User: Which surface of acetone carboxylase does this nanobody cover?

The target, possibly one domain of the protein: MNFPGLSDTSSPSPSTPQCSAKGCRADAVWVLAWNNPKVHTPERRKTWLACEEHREHLSKFLGMRGFLKDVVRLTDWESSAADR

The starting nanobody: QVQLQESGGGLVQAGGSLRLSCAASGRIGDDDIMGWFRQAPGKEREFVAAIDWSDGYTNYADSVKGRFTISRDNAKNTVYLQMNSLKPEDTAVYYCAALLMDPGSLGPDYWGQGTQVTVSS

Expert: It covers a loop carrying the target's Val39, His40, Thr41 and Arg44, strands bearing Trp34, Lys46 and Trp48, and a helix around Phe61. The binder's CDR2 and framework meet the loop, CDR1 reaches the strands, and CDR3 extends to the helix. Numbering is sequential along each chain, with no antibody scheme. Nothing here has been made or tested, so all structures and binding effects are predictions.

User: Were the binder to carry D102L, how would it fare?

Expert: Likely worse than the starting sequence, which remains the parent. Asp102 in CDR3 only grazes the target's Phe61. With leucine there, the model finds no reliable placement for the binder, so contacts cannot explain the loss.

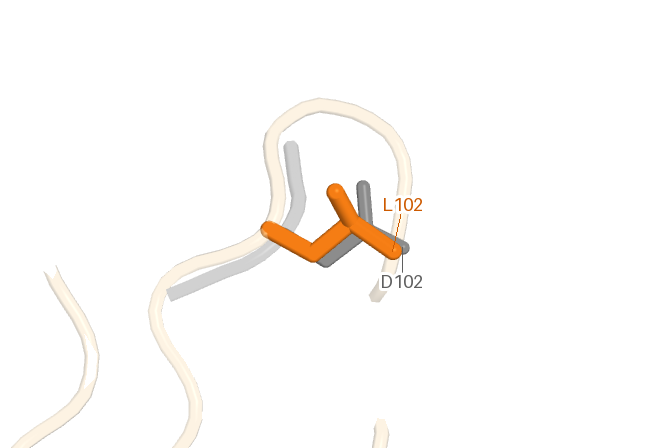
Close-up of D102L, with the old side chain gray and the new one orange; target residues, blue in these views, are too distant to appear. Throughout, dashed lines are the polar contacts of just the one model drawn; the text goes by what most predictions agree on, which may be fewer bonds.

User: Is the L99F mutant going to bind worse?

Expert: No, it is predicted to bind better, and it becomes the parent sequence. Both side chains at this CDR3 position rest against the target's Val39, and the binder's Ile33 now also meets the target's His40. The broader aromatic ring may cover the hydrophobic valine more completely.

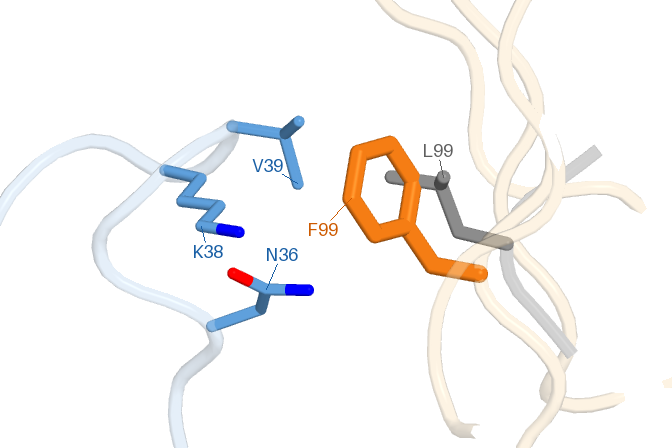
L99F beside the target's Asn36, Lys38 and Val39.

User: Is binding lower or higher after N59R?

Expert: Much lower, by prediction. Asn59 in CDR2 hydrogen-bonds to the backbone of the target's Val39, while the arginine mutant has no dependable docked arrangement. A long, positive side chain probably cannot reproduce that short polar link.

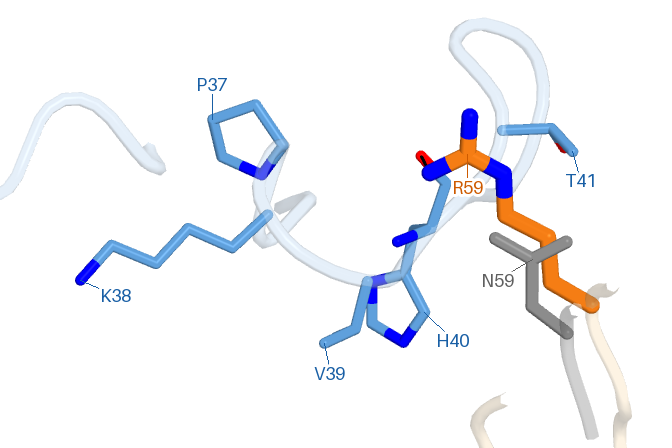
N59R with the target's loop from Pro37 to Thr41.

User: How would D102G fare against the parent sequence?

Expert: Likely better, and it is carried forward. Gly102 merely brushes the target's Trp48, but its CDR3 neighbors gain: Met101 makes a backbone hydrogen bond to Trp48, Leu106 leans on that ring, and Pro103 reaches the target's Ser20. Some contacts go, including the binder's Asp31 hydrogen bond to Trp48 and its Asp52 salt bridge to the target's Lys46. Since leucine fares worse, the benefit may come from glycine's flexibility rather than from removing the charge.

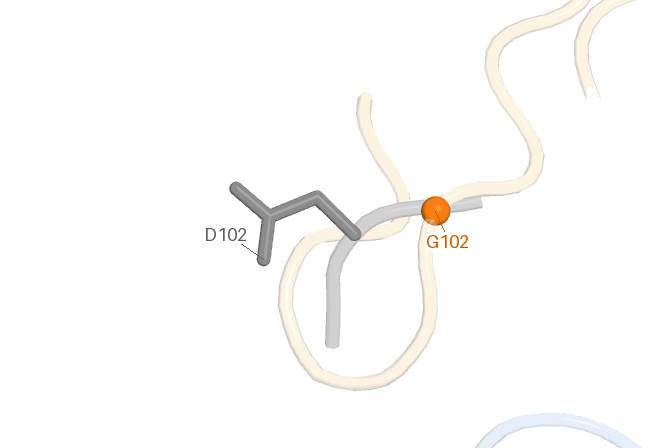
D102G, with no target residue near enough to draw.

User: Does Y57K weaken binding?

Expert: Yes, it is expected to. Tyr57 in CDR2 hydrogen-bonds to the target's Thr41 and lies along Arg44. Lysine still touches Arg44, but loses the bond and brings two positive charges together, which plausibly outweighs the binder's Asp52 regaining its salt bridge to the target's Lys46.

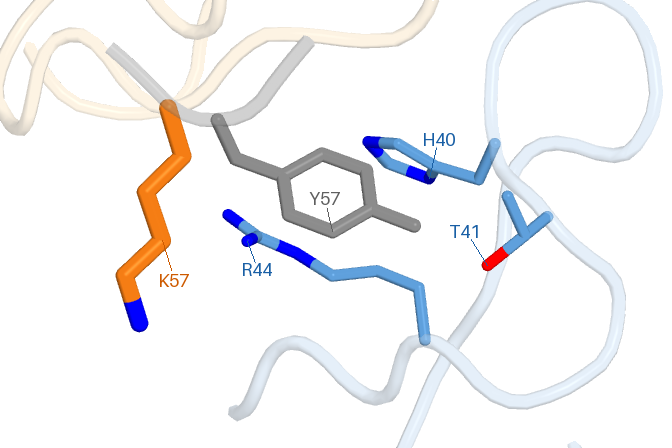
Y57K near the target's His40, Thr41 and Arg44.

User: Is binding lower or higher with D52E?

Expert: Neither; it is predicted to be essentially the same, so Asp52 stays. Either acid at this CDR2 position hydrogen-bonds to the target's His40 and pairs with Arg44. The longer glutamate also reaches Lys46, as does the binder's Asp55. However, the binder's Asp31 loses its bridge to that lysine and Tyr57 its bond to the target's Thr41, so the changes may cancel.

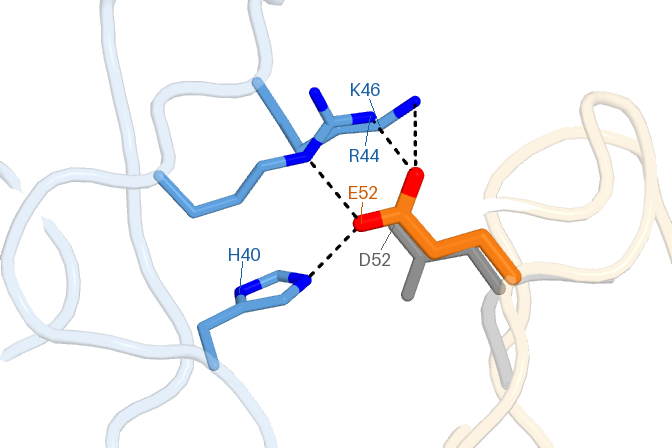
D52E among the target's His40, Arg44 and Lys46.

User: Were the binder to carry D109Q, how would it compare?

Expert: Likely far worse than the parent sequence. Asp109 in CDR3 forms a salt bridge with the target's Lys38, which neutral glutamine reduces to a hydrogen bond and side-chain contact. The CDR3 contacts that came with Gly102 also disappear, although some earlier ones return. The charge pair may help hold the whole loop in position.

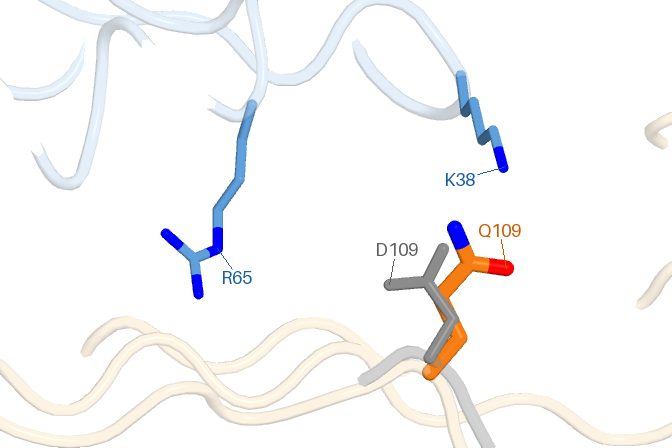
D109Q with the target's Lys38 and Arg65.

User: Is I33T+L106Y going to bind worse?

Expert: No, the prediction is better, and both replacements enter the parent sequence. In CDR1, Ile33 touches the target's Trp34, Val39 and His40, whereas the smaller threonine keeps only Val39. In CDR3, Tyr106 gives up leucine's contact with the target's Trp48 but stays against Phe61, a suitable aromatic partner. The binder's Tyr57 also gains contact with the target's His40 and a hydrogen bond to the Thr41 backbone. Neither replacement can be credited alone.

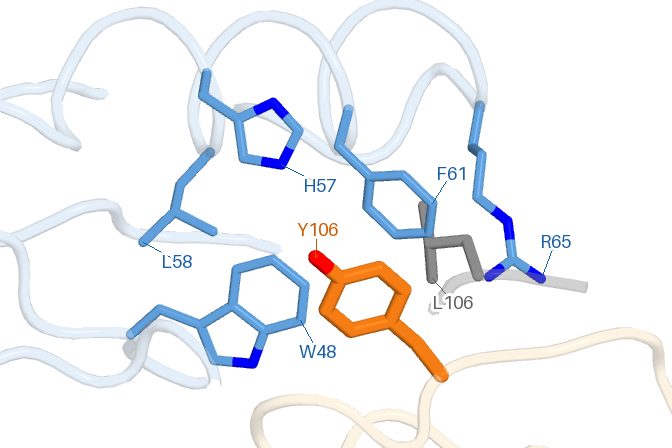
L106Y with the target's Trp48, His57, Leu58, Phe61 and Arg65.

User: Is binding lower or higher after F99S?

Expert: Far lower in the prediction. Serine hydrogen-bonds to the target's Asn36 but abandons Val39, and the binder's Tyr57 loses the contacts it just gained. A small polar group seems a poor trade for hydrophobic cover over the valine.

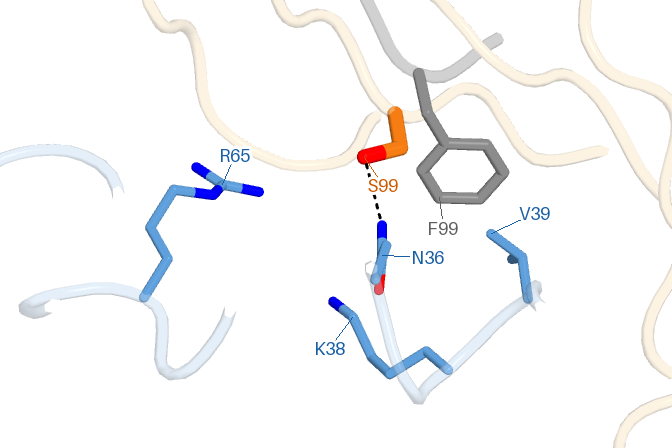
F99S near the target's Asn36, Lys38, Val39 and Arg65.

User: How would the binder fare with A50V?

Expert: Likely worse than the parent sequence. Position 50 in CDR2 touches the target's Val39 either way, but the binder's Thr33 now loses Val39 and its Asn59 loses the target's Thr41. The branched side chain may crowd this pocket, and a new hydrogen bond from the binder's Tyr106 to the target's His57 does not appear to compensate.

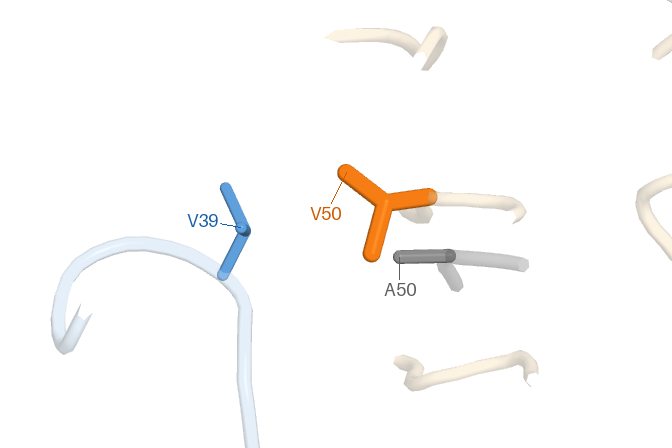
A50V against the target's Val39.

User: Will the G107L mutant bind worse?

Expert: No, about equally, according to the model, and the parent sequence is unchanged. Glycine and leucine at this CDR3 position both only skim the target's Arg65, so the added hydrophobic bulk apparently finds little to bury.

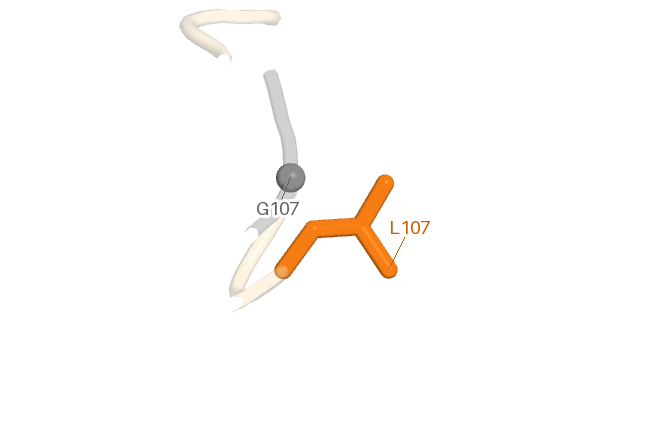
G107L, with no target residue within drawing range.

User: Does G107D lower or raise binding?

Expert: Neither; predicted binding is much the same, and glycine stays. An acid could in principle pair with the target's nearby Arg65, but Asp107 forms no lasting contact with the target.

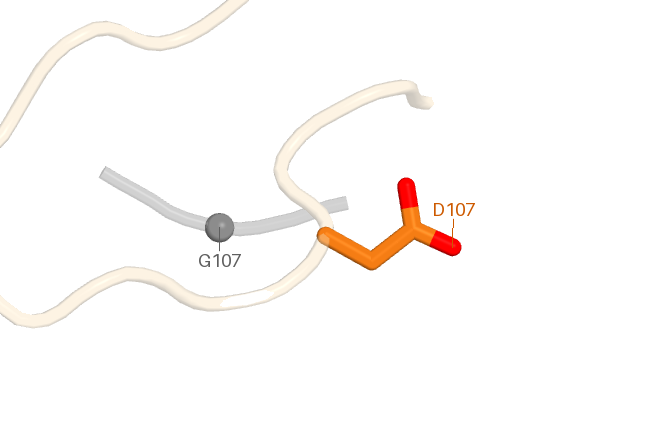
G107D, with the old binder laid onto the new pose and no target residue close enough to show.

User: Were the binder to carry M101W+P103D, how would it fare?

Expert: Likely worse than the parent sequence. Met101 in CDR3 lies against the target's Trp34 and Phe67, with its backbone hydrogen-bonded to Trp48. Tryptophan spreads further, to Leu62 and Arg65, but loses that bond. The binder's Asp103 gives up proline's contact with the target's Ser20 and only grazes Asn2. This mutant alone cannot separate the two effects.

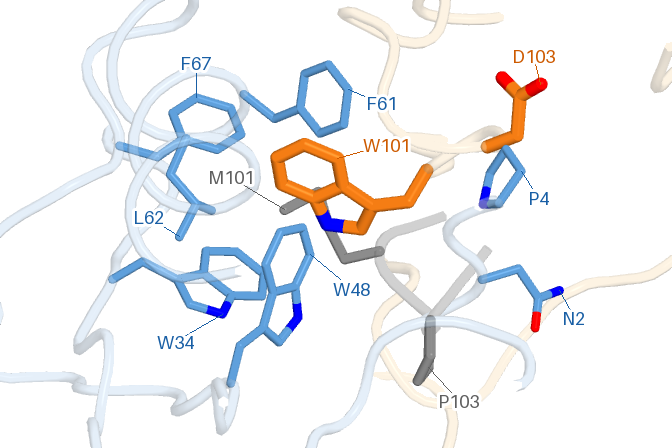
M101W+P103D with target residues including Asn2, Trp34, Trp48, Leu62 and Phe67.

User: Is D30S going to weaken binding?

Expert: No, it is expected to bind about equally, and Asp30 is retained. This CDR1 residue has a backbone hydrogen bond to the target's Lys46, which fades to a glancing contact with serine. Neither that bond nor the charge seems to matter much.

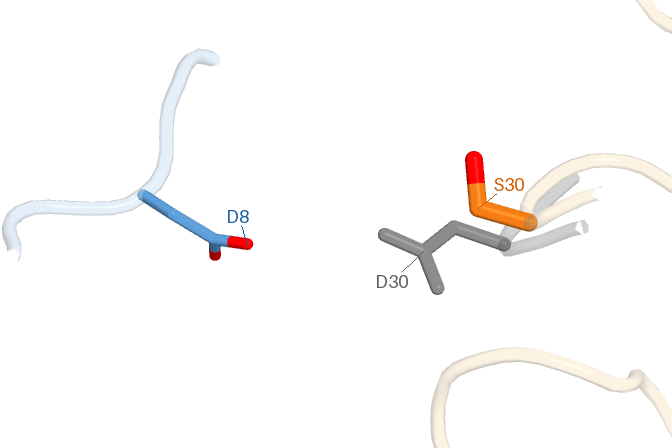
D30S near the target's Asp8.

User: Is binding lower or higher after M101W alone?

Expert: Much lower, as computed. The binder's tryptophan spreads over the target's Trp34, Trp48, Phe61, Leu62, Arg65 and Phe67, yet the backbone bond to Trp48 is lost again, as is the salt bridge from the binder's Asp31 to the target's Lys46. The rigid ring may keep CDR3 from seating properly. This replacement can account for the double mutant's loss, though the contacts do not show why adding P103D softens it.

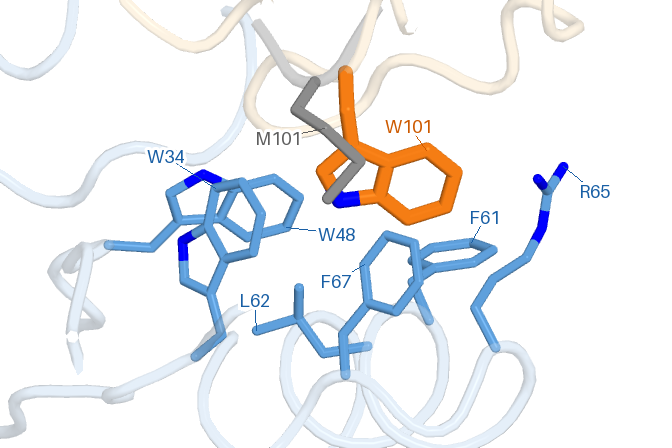
M101W among the target's Trp34, Trp48, Phe61, Leu62, Arg65 and Phe67.

User: How would D31Y+S105T fare against the parent sequence?

Expert: Likely better, and both replacements are kept. In CDR1, Tyr31 exchanges aspartate's salt bridge with the target's Lys46 for a hydrogen bond to Ser20 and ring contact with Trp48. In CDR3, Ser105 has no persistent partner, and threonine just brushes the target's Phe61. The contacts suggest that tyrosine contributes more, but no mutant isolates it.

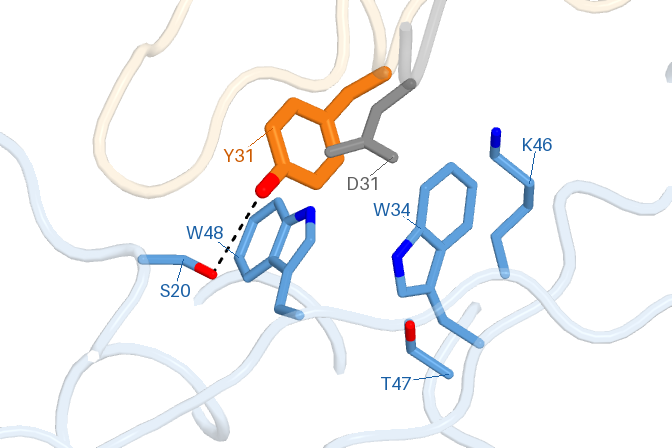
D31Y with the target's Ser20, Trp34, Lys46, Thr47 and Trp48.

User: Is the M101I mutant going to bind worse?

Expert: Yes, far worse by prediction. Like tryptophan, isoleucine touches more of the target's hydrophobic patch, including Phe61 and Leu62, yet loses the backbone hydrogen bond to Trp48. Both results suggest that the binder's flexible, unbranched Met101 fits while letting the main chain make that bond.

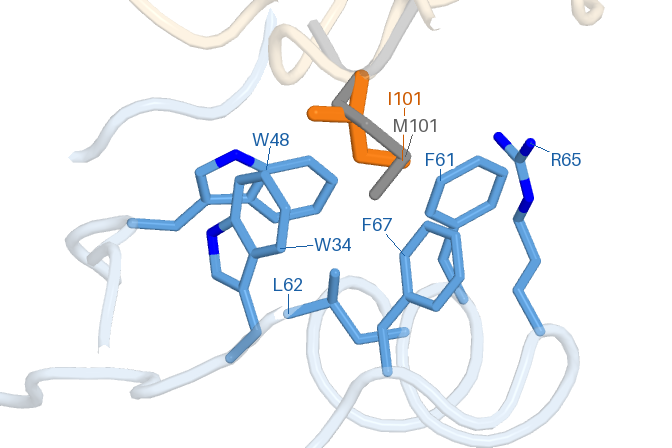
M101I surrounded by the target's Trp34, Trp48, Phe61, Leu62, Arg65 and Phe67.

User: Is binding lower or higher with F99W?

Expert: It is predicted to be far lower. The binder's Phe99 sits against the target's Val39, but the tryptophan mutant cannot be placed with any certainty. Taken with leucine and serine, this suggests a hydrophobic space that phenylalanine fills and tryptophan overfills.

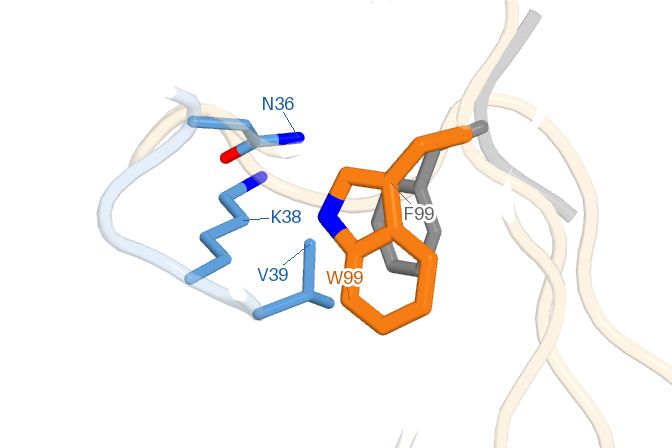
F99W laid onto the earlier design's pose, beside the target's Asn36, Lys38 and Val39.

User: Were the binder to carry G107A, how would it do?

Expert: Likely on par with the parent sequence, so glycine remains. Gly107 has no stable partner here, and alanine only skims the target's Arg65. Nearby contacts shift, including a bridge from the binder's Asp52 to the target's Lys46, without an evident net effect. As with leucine and aspartate, this position seems tolerant.

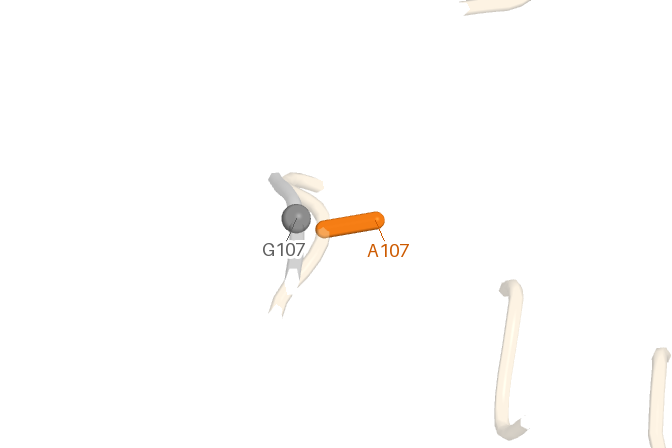
G107A, with no target residue near enough to appear.

User: Which design is best overall?

Expert: The one carrying D31Y+I33T+L99F+D102G+S105T+L106Y. It is predicted to bind far better than the starting nanobody, and its interface is modelled with confidence.

Its sequence is: QVQLQESGGGLVQAGGSLRLSCAASGRIGDYDTMGWFRQAPGKEREFVAAIDWSDGYTNYADSVKGRFTISRDNAKNTVYLQMNSLKPEDTAVYYCAAFLMGPGTYGPDYWGQGTQVTVSS

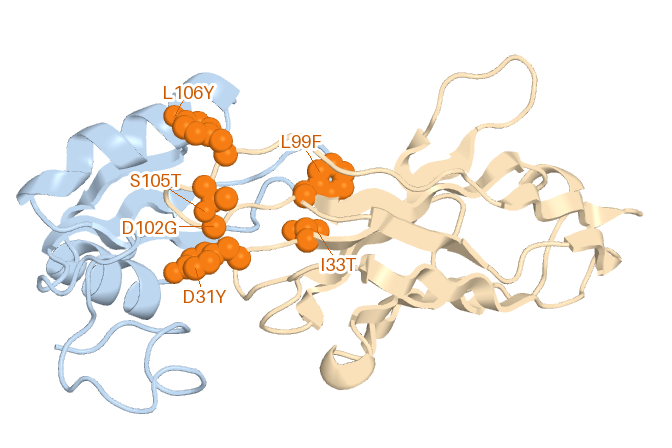
The whole final complex, with the target pale blue, the binder pale orange and side chains that differ from the start as orange spheres.

User: What does this target want from a binder?

Expert: The predictions favor a closely fitted pocket around the target's Val39, lined by the binder's Thr33, Phe37, Phe47, Ala50 and Phe99. Position 99 does best with phenylalanine and position 50 with a small side chain, while the binder's Asn59 holds the valine's backbone.

The target's basic residues call for acids: the binder's Asp109 for Lys38 and Arg65, and its Asp52 and Asp55 for Arg44, with glutamate also acceptable at 52. The binder's Tyr57 adds hydrogen bonds to the target's Thr41.

At the target's aromatic patch, the predictions favor methionine at binder position 101, with its backbone bonded to Trp48, and glycine at 102. The binder's Tyr31 and Tyr106 meet the target's Trp48 and Phe61, though each is supported only as part of a paired replacement. Binder positions 30 and 107 tolerate the changes tried.

The predictions argue against positive charges at binder positions 57 and 59, neutralizing 109, valine at 50, leucine at 102, serine or tryptophan at 99, and isoleucine or tryptophan at 101. Touching more of this target does not by itself improve predicted binding, particularly when a backbone hydrogen bond is lost.